The site on YffB, a protein from Gammaproteobacteria, is mostly polar: threonine and serine hydroxyls, amides and charged side chains, with little exposed hydrocarbon. A binder has to compensate these groups for the water it displaces. The structures and effects on binding described here are a prediction model's presumably reasonable guesses, and none is measured.

Target sequence: MTTTLYGIKNCDTVKKARKWLEENTIDYTFHDFRVDGINADMITGWLQQQPVEKLVNKRSTTWKQLSDDDKNNLSDTSAISLCVAHETLVKRPVLDHNGDIHLGFKAADYTAIFGK

Starting design, a 68-residue minibinder: GPYSEEEEKLFEKAQDILLEVLKKRGKHNKKLRYNTEDVLDFFMETLEEKGMEEAERRFMEKVKEVFQ

Backbone model:
Amino acid sequence: MTTTLYGIKNCDTVKKARKWLEENTIDYTFHDFRVDGINADMITGWLQQQPVEKLVNKRSTTWKQLSDDDKNNLSDTSAISLCVAHETLVKRPVLDHNGDIHLGFKAADYTAIFGK
Amino acid sequence: GPYSEEEEKLFEKAQDILLEVLKKRGKHNKKLRYNTEDVLDFFMETLEEKGMEEAERRFMEKVKEVFQ
């Protein structure tokens, strides 16, 4: 049984997810993109379960600043390179619970995932 | 999608406000950039839970708290 939470440490939504996990006594590893890195293998793996439309946070200011070419030609392949280049494009947090990938944080969702 | 045209317009306004903050407060500062994404996530959560009026009001408060 493995649980890894990916994100950016100072992100409020990531902090909320970590607090929920800790309060519910869930053993987990935290992977900070800025400290532990982000690479193509991670994004490729997550895209096996999650569509690019959910994984790439088009609501981010990072997305708004991308070129029109990048925005109009988004694919699984370009999402990988864009997310590696711009970690703030990744919908945060990413929860890997026993190999199942979940995006974002809501307490009700985590309650269901962990059977609490 | 799951949001009305009015909700999408309000979200676009929120993005524009945060981009202006980045422009004025040194957008080379990664810490500021990471906080703008958190503020947008907060906005979307509030929009889903509390509706447009409350989301806008709380967004403006959060911007003042984080980026003064």

The first variant is Tyr34→Glu/Leu40→His, in binder helix 2. The starting design has no reliable pose, so neither old residue has assignable contacts. The pair underperforms in silico. It too lacks a reliable pose, leaving the loss unexplained.

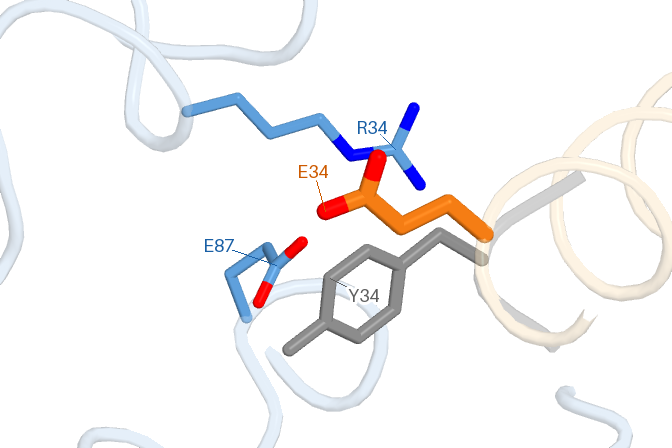
Tyr34→Glu near target Arg34 and Glu87, with the old binder laid onto the new pose, the old side chain gray, the new one orange and target residues blue. In every panel, a dashed line is a polar contact in that particular model; some don't hold up in repeat predictions, and the text doesn't count them.

Glu12→Tyr replaces a helix 1 acid, whose partners are likewise unknown, with an aromatic ring. It is predicted to be deleterious. The binder's placement stays too uncertain to suggest why.

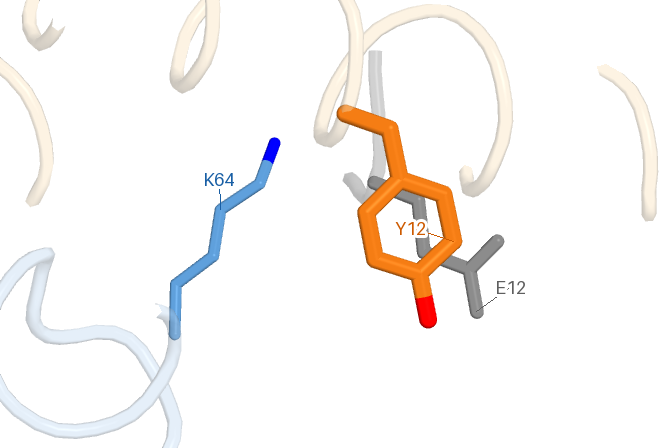
Glu12→Tyr, shown with target Lys64.

Leu22→Asn puts a small amide in place of a helix 1 leucine, again without known contacts. The calculation disfavors it, and no dependable pose emerges to supply a reason.

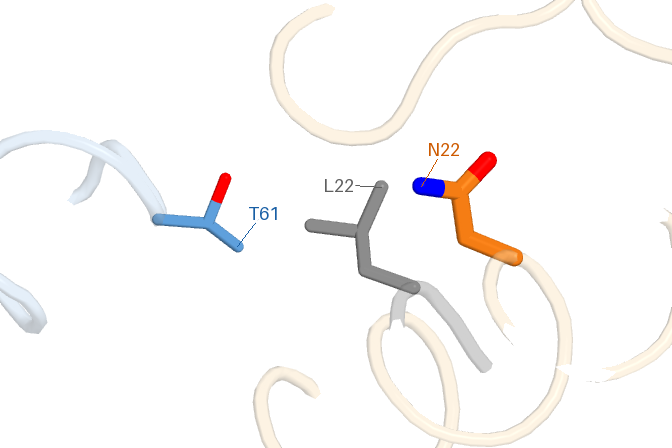
Leu22→Asn, shown with target Thr61.

Lys27→Pro alters the loop between helices 1 and 2 of the still unplaced starting design. It outperforms by a wide margin in silico and becomes the running best. The binder now has a defined pose, although Pro27 makes no consistent target contact. Proline restricts the backbone, so it may help by organizing the loop and its flanking helices.

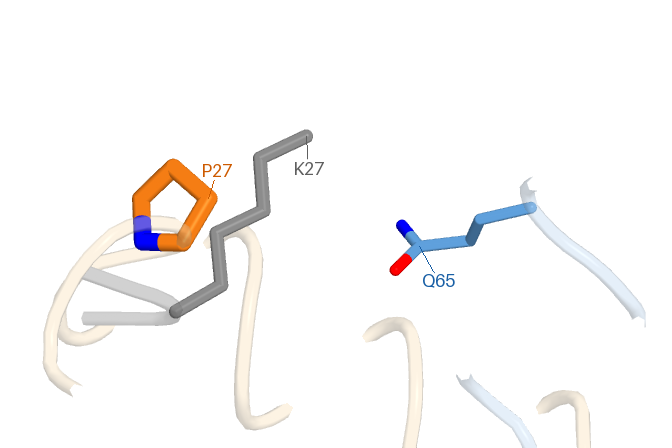
Lys27→Pro, shown with target Gln65.

Phe11→Val/Leu19→Met changes helix 1, where Phe11 rests on target Arg59 and Leu19 lies against target Thr61, Lys64 and Gln65. The pair is predicted to be deleterious. Met19 keeps the same partners while Val11 loses hold of the target, which may be the cost, but the edits are not tested separately.

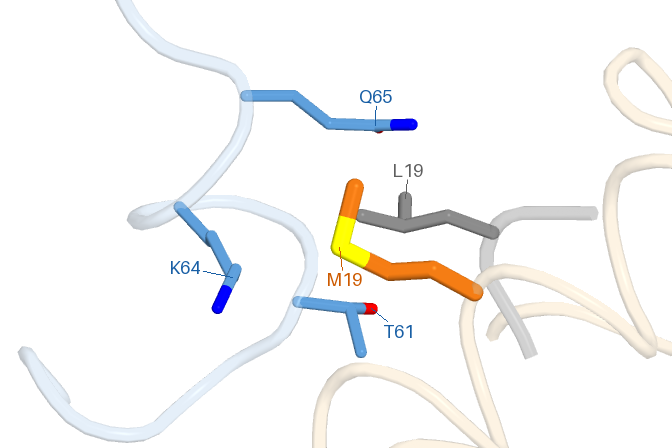
Leu19→Met, with target Thr61, Lys64 and Gln65.

Arg33→Ile removes a helix 2 side chain that hydrogen-bonds to target Thr61 and Gln65. It is predicted to be neutral, and the running best stands. Ile33 leans on target Thr88, and binder Thr36 gains a hydrogen bond to target Thr61, plausibly offsetting the lost bonds.

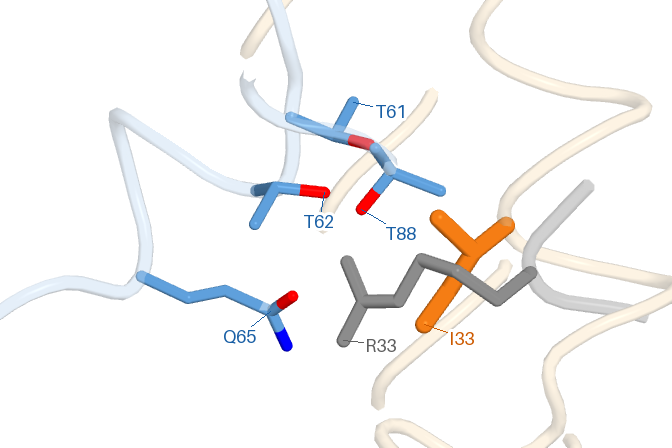
Arg33→Ile, with target Thr61, Thr62, Gln65 and Thr88.

Arg33→Asn exchanges the same arginine, bonded to target Thr61 and Gln65, for a short amide. The calculation strongly disfavors it, and the pose becomes uncertain. Asparagine probably offers neither arginine's reach nor isoleucine's nonpolar surface, and it is a poor helix former.

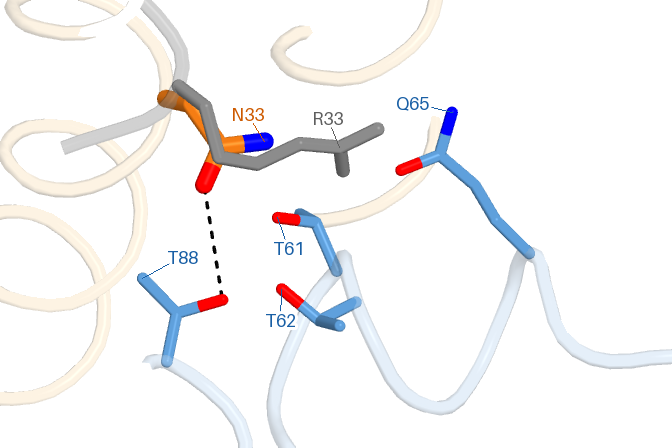
Arg33→Asn, with target Thr61, Thr62, Gln65 and Thr88.

Lys30→Asn/Glu48→Tyr replaces two helix 2 residues that form salt bridges with target Glu87 and Lys106, respectively. The variant underperforms badly in silico and cannot be placed reliably. Losing the charge pairs is a likely cause, though the share of each is unknown.

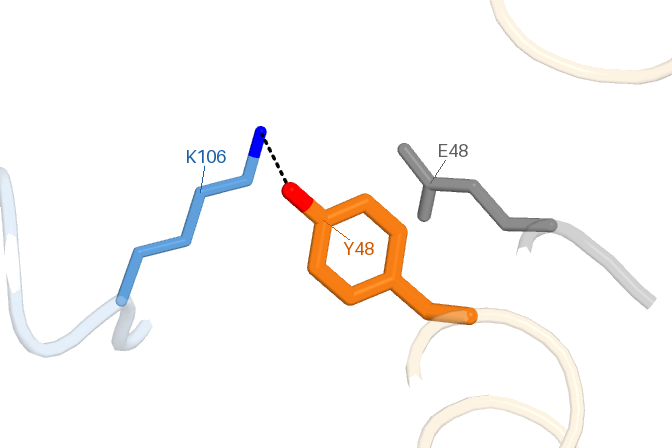
Glu48→Tyr, shown with target Lys106.

Glu37→Trp changes a helix 2 residue that nestles against target Ser60, Thr61 and Thr88 and hydrogen-bonds to both backbone and side chains of target Thr61 and Thr62. It is predicted to be highly deleterious, with no trustworthy pose remaining. A bulky indole presumably cannot stand in for a carboxylate that accepts these bonds.

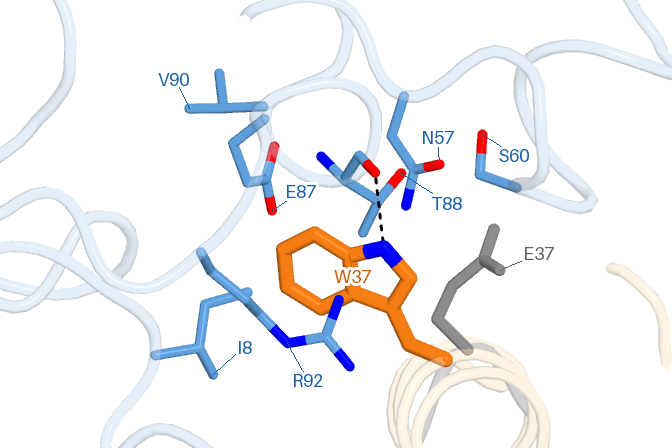
Glu37→Trp, with target residues including Ser60, Thr88 and Arg92.

Phe11→Tyr adds a hydroxyl to the ring that rests on target Arg59. It is heavily disfavored by the calculation, and the binder's placement is lost. The position may tolerate a polar tip poorly, but the contacts do not explain so large an effect.

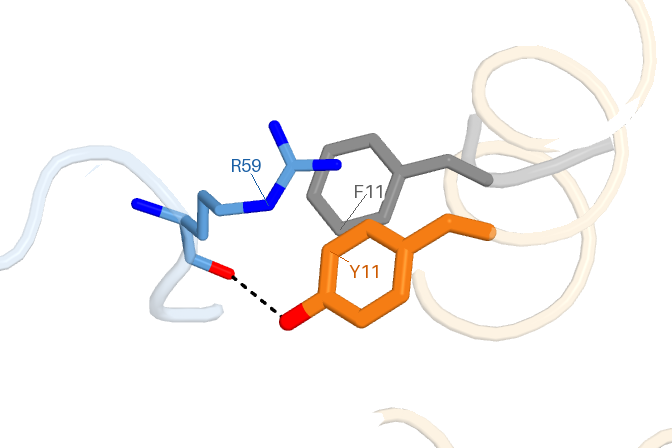
Phe11→Tyr, shown with target Arg59.

Lys31→Glu/Glu45→Val edits helix 2, where Lys31 has no consistent partner and Glu45 forms a salt bridge with target Lys16. The pair is predicted to be highly beneficial and is carried forward. Glu31 pairs with target Arg34, while Val45 grazes target Asp12, Thr13 and Lys16. Binder Asp38 shifts to target Asn10, giving up a backbone hydrogen bond to target Asp12 but escaping its like charge, and binder Asp41 settles against target Cys11. The new salt bridge and less acid near target Asp12 could both contribute.

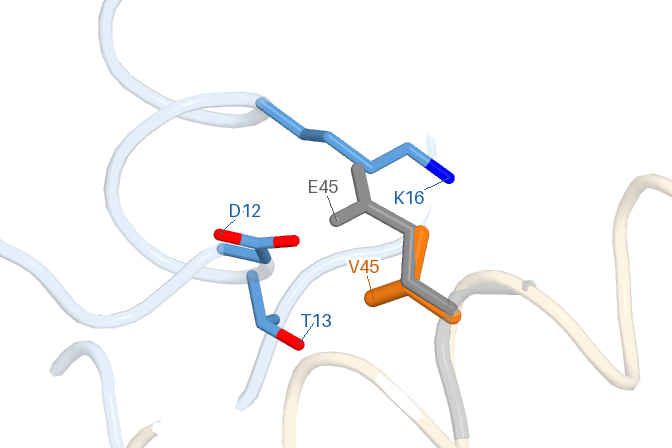
Glu45→Val near target Asp12, Thr13 and Lys16, with the old binder laid onto the new pose.

Asp41→Lys reverses a helix 2 charge that sits against target Cys11 and Thr13, hydrogen-bonding to the backbone of target Asp12 and Thr13 and to the latter's hydroxyl. It underperforms severely in silico and yields no reliable pose. Aspartate probably caps exposed backbone NH groups at the start of a target helix, which lysine cannot do.

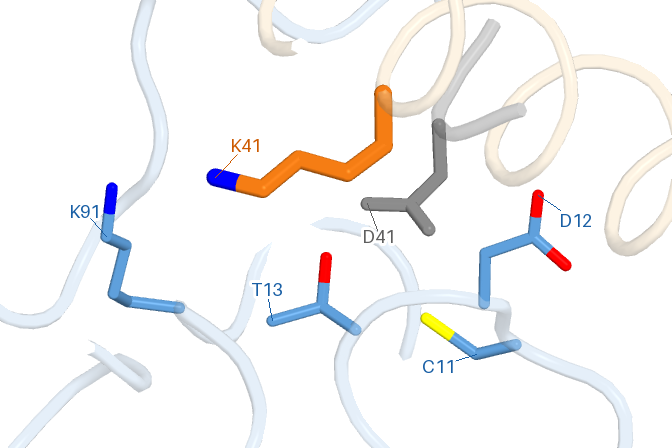
Asp41→Lys, with target Cys11, Asp12, Thr13 and Lys91.

Phe11→Ile trades the ring lying on target Arg59 for a branched aliphatic chain. The calculation favors it, and it joins the running best. Ile11 only brushes that arginine, so target contacts do not explain the gain. Isoleucine may simply fit the binder's own packing better.

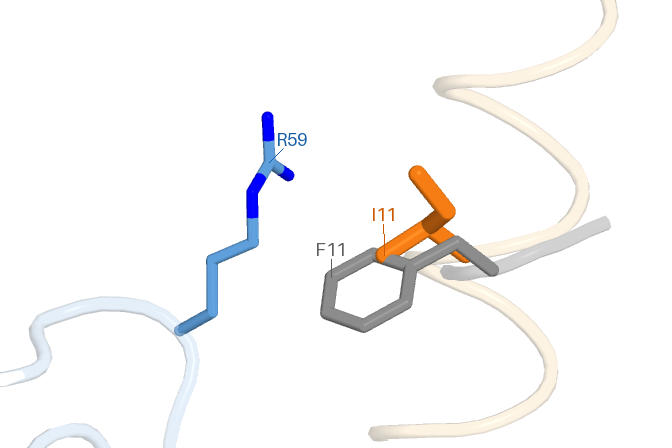
Phe11→Ile, shown with target Arg59.

Leu22→Glu/Leu40→His makes two leucines polar, the first lying against target Gln65 and the second against target Ser60. The pair is predicted to be strongly deleterious. Yet Glu22 hydrogen-bonds to target Gln65, His40 bonds to the backbone of target Arg59, and binder Gln15 and Asp16 engage target Lys64. These polar contacts apparently fail to repay the cost of desolvation and lost leucine packing at one or both positions.

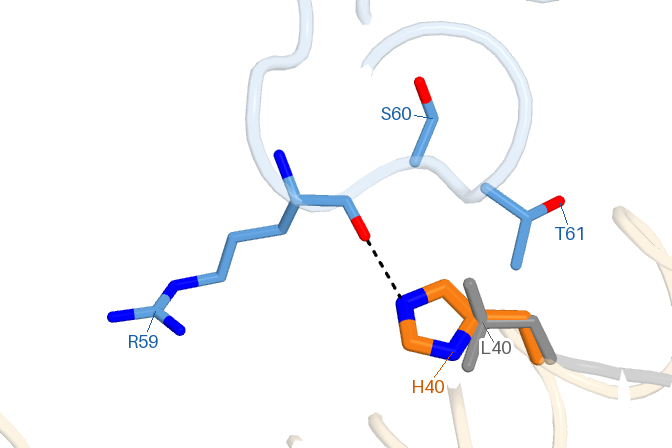
Leu40→His, with target Arg59, Ser60 and Thr61.

Glu49→Asp shortens a helix 2 acid that pairs with target Lys16. The edit is neutral in silico and is not kept. Asp49 retains the salt bridge, suggesting that the flexible lysine accommodates either length.

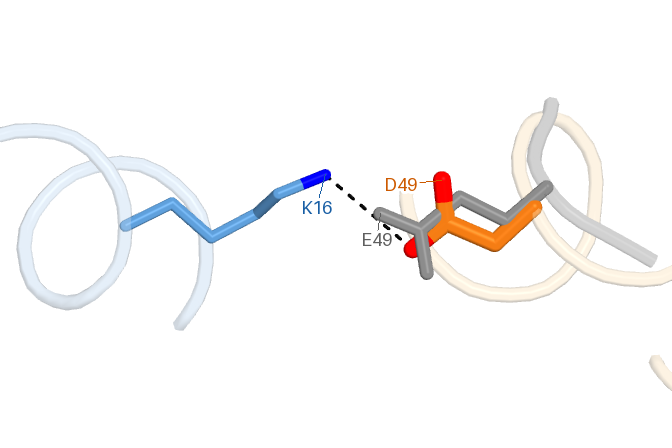
Glu49→Asp, shown with target Lys16.

Tyr34→Arg/Asp38→Val changes adjacent turns of helix 2. Tyr34 lies against target Ile8, Arg34, Glu87 and Thr88 and hydrogen-bonds to that glutamate, while Asp38 touches target Asn10. The pair is predicted to be neutral, leaving the running best unchanged. The new arginine forms a salt bridge with target Glu87 but sits against the like-charged target Arg34, and Val38 still touches target Asn10. Binder Leu18 and Thr36 also pick up target Thr61, so gains and penalties may cancel.

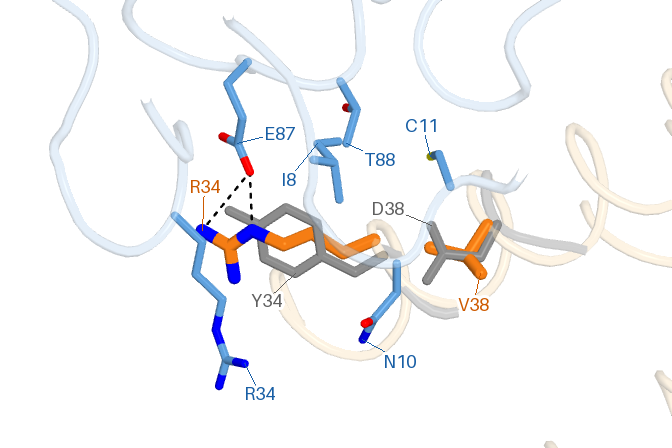
Tyr34→Arg/Asp38→Val, with target residues including Asn10, Arg34 and Glu87.

Leu19→Glu/Glu37→Met puts a charge where leucine meets target Thr61, Lys64 and Gln65, and removes the carboxylate bonded to target Thr61 and Thr62. The calculation sharply disfavors the pair and settles on no pose. Methionine's inability to replace those hydrogen bonds would fit the tryptophan result, although Glu19 may also hurt.

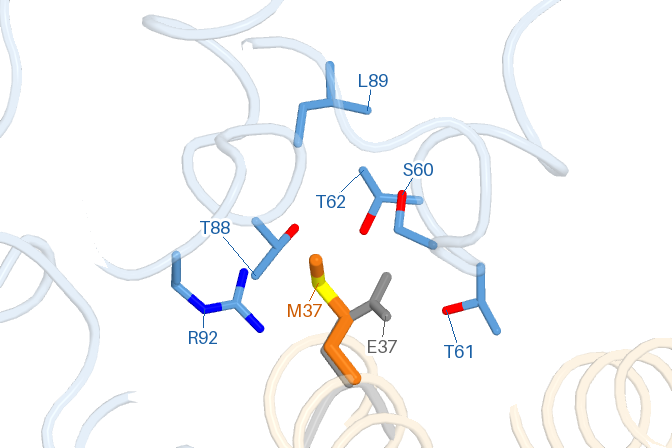
Glu37→Met near target Ser60, Thr61, Thr62 and Thr88, with the variant laid onto the earlier design's pose.

Arg33→Ile/Asp38→Met replaces an arginine now hydrogen-bonded to target Gln65 and the aspartate touching target Asn10. The variant outperforms the running best in silico and is kept. Met38 spreads across target Ile8, Asn10 and Cys11, while Ile33 only skims target Thr61, Thr62 and Gln65. Binder Leu18 meets target Thr61, the Pro27 backbone bonds to target Gln65, and binder Tyr34 leaves target Glu87 and Thr88 to bond with target Asn10. Methionine's broader packing is a plausible cause, but Arg33→Ile alone is neutral in an earlier background, which does not cleanly separate the edits here.

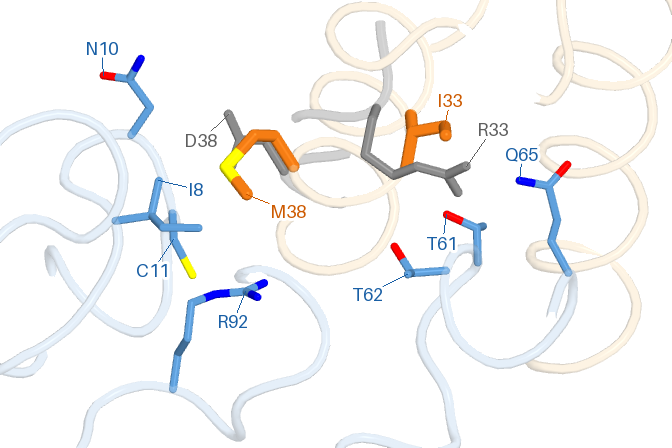
Arg33→Ile/Asp38→Met, with target residues including Ile8, Asn10, Cys11, Thr61 and Gln65.

This variant is the overall best. It carries Phe11→Ile/Lys27→Pro/Lys31→Glu/Arg33→Ile/Asp38→Met/Glu45→Val, far outperforms the start in silico, and has a confidently predicted interface.

Final sequence: GPYSEEEEKLIEKAQDILLEVLKKRGPHNKELIYNTEMVLDFFMVTLEEKGMEEAERRFMEKVKEVFQ

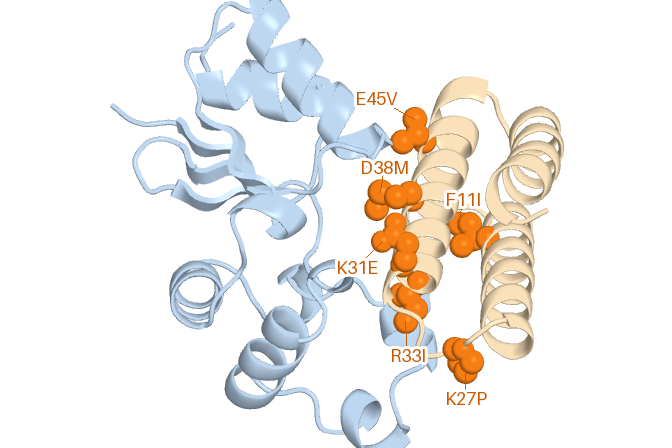
The whole final complex, with the target pale blue, the binder pale orange and side chains that differ from the start as orange spheres.

The predictions favor a binder anchored by two helix 2 carboxylates that meet backbone and hydroxyl groups: Glu37 at target Thr61 and Thr62, and Asp41 at target Asp12 and Thr13. Flanking acids at binder positions 31 and 49 pair with target Arg34 and Lys16, and either acid length serves at 49. Around the anchors, the favored side chains are largely nonpolar: Tyr34 and Met38 near target Ile8 and Asn10, Leu40 on target Ser60, Phe42 and Val45 by target Asp12, and helix 1 leucines along target Thr61, Lys64 and Gln65. Proline is preferred at binder position 27 and isoleucine at 11, despite little side-chain contact with the target.

The calculation argues against replacing either anchor, against tyrosine at binder position 11 and against asparagine at 33. On the evidence of paired edits, it also disfavors removing binder Lys30 and Glu48 together, and making the interface leucines polar, even when the model shows new hydrogen bonds in exchange.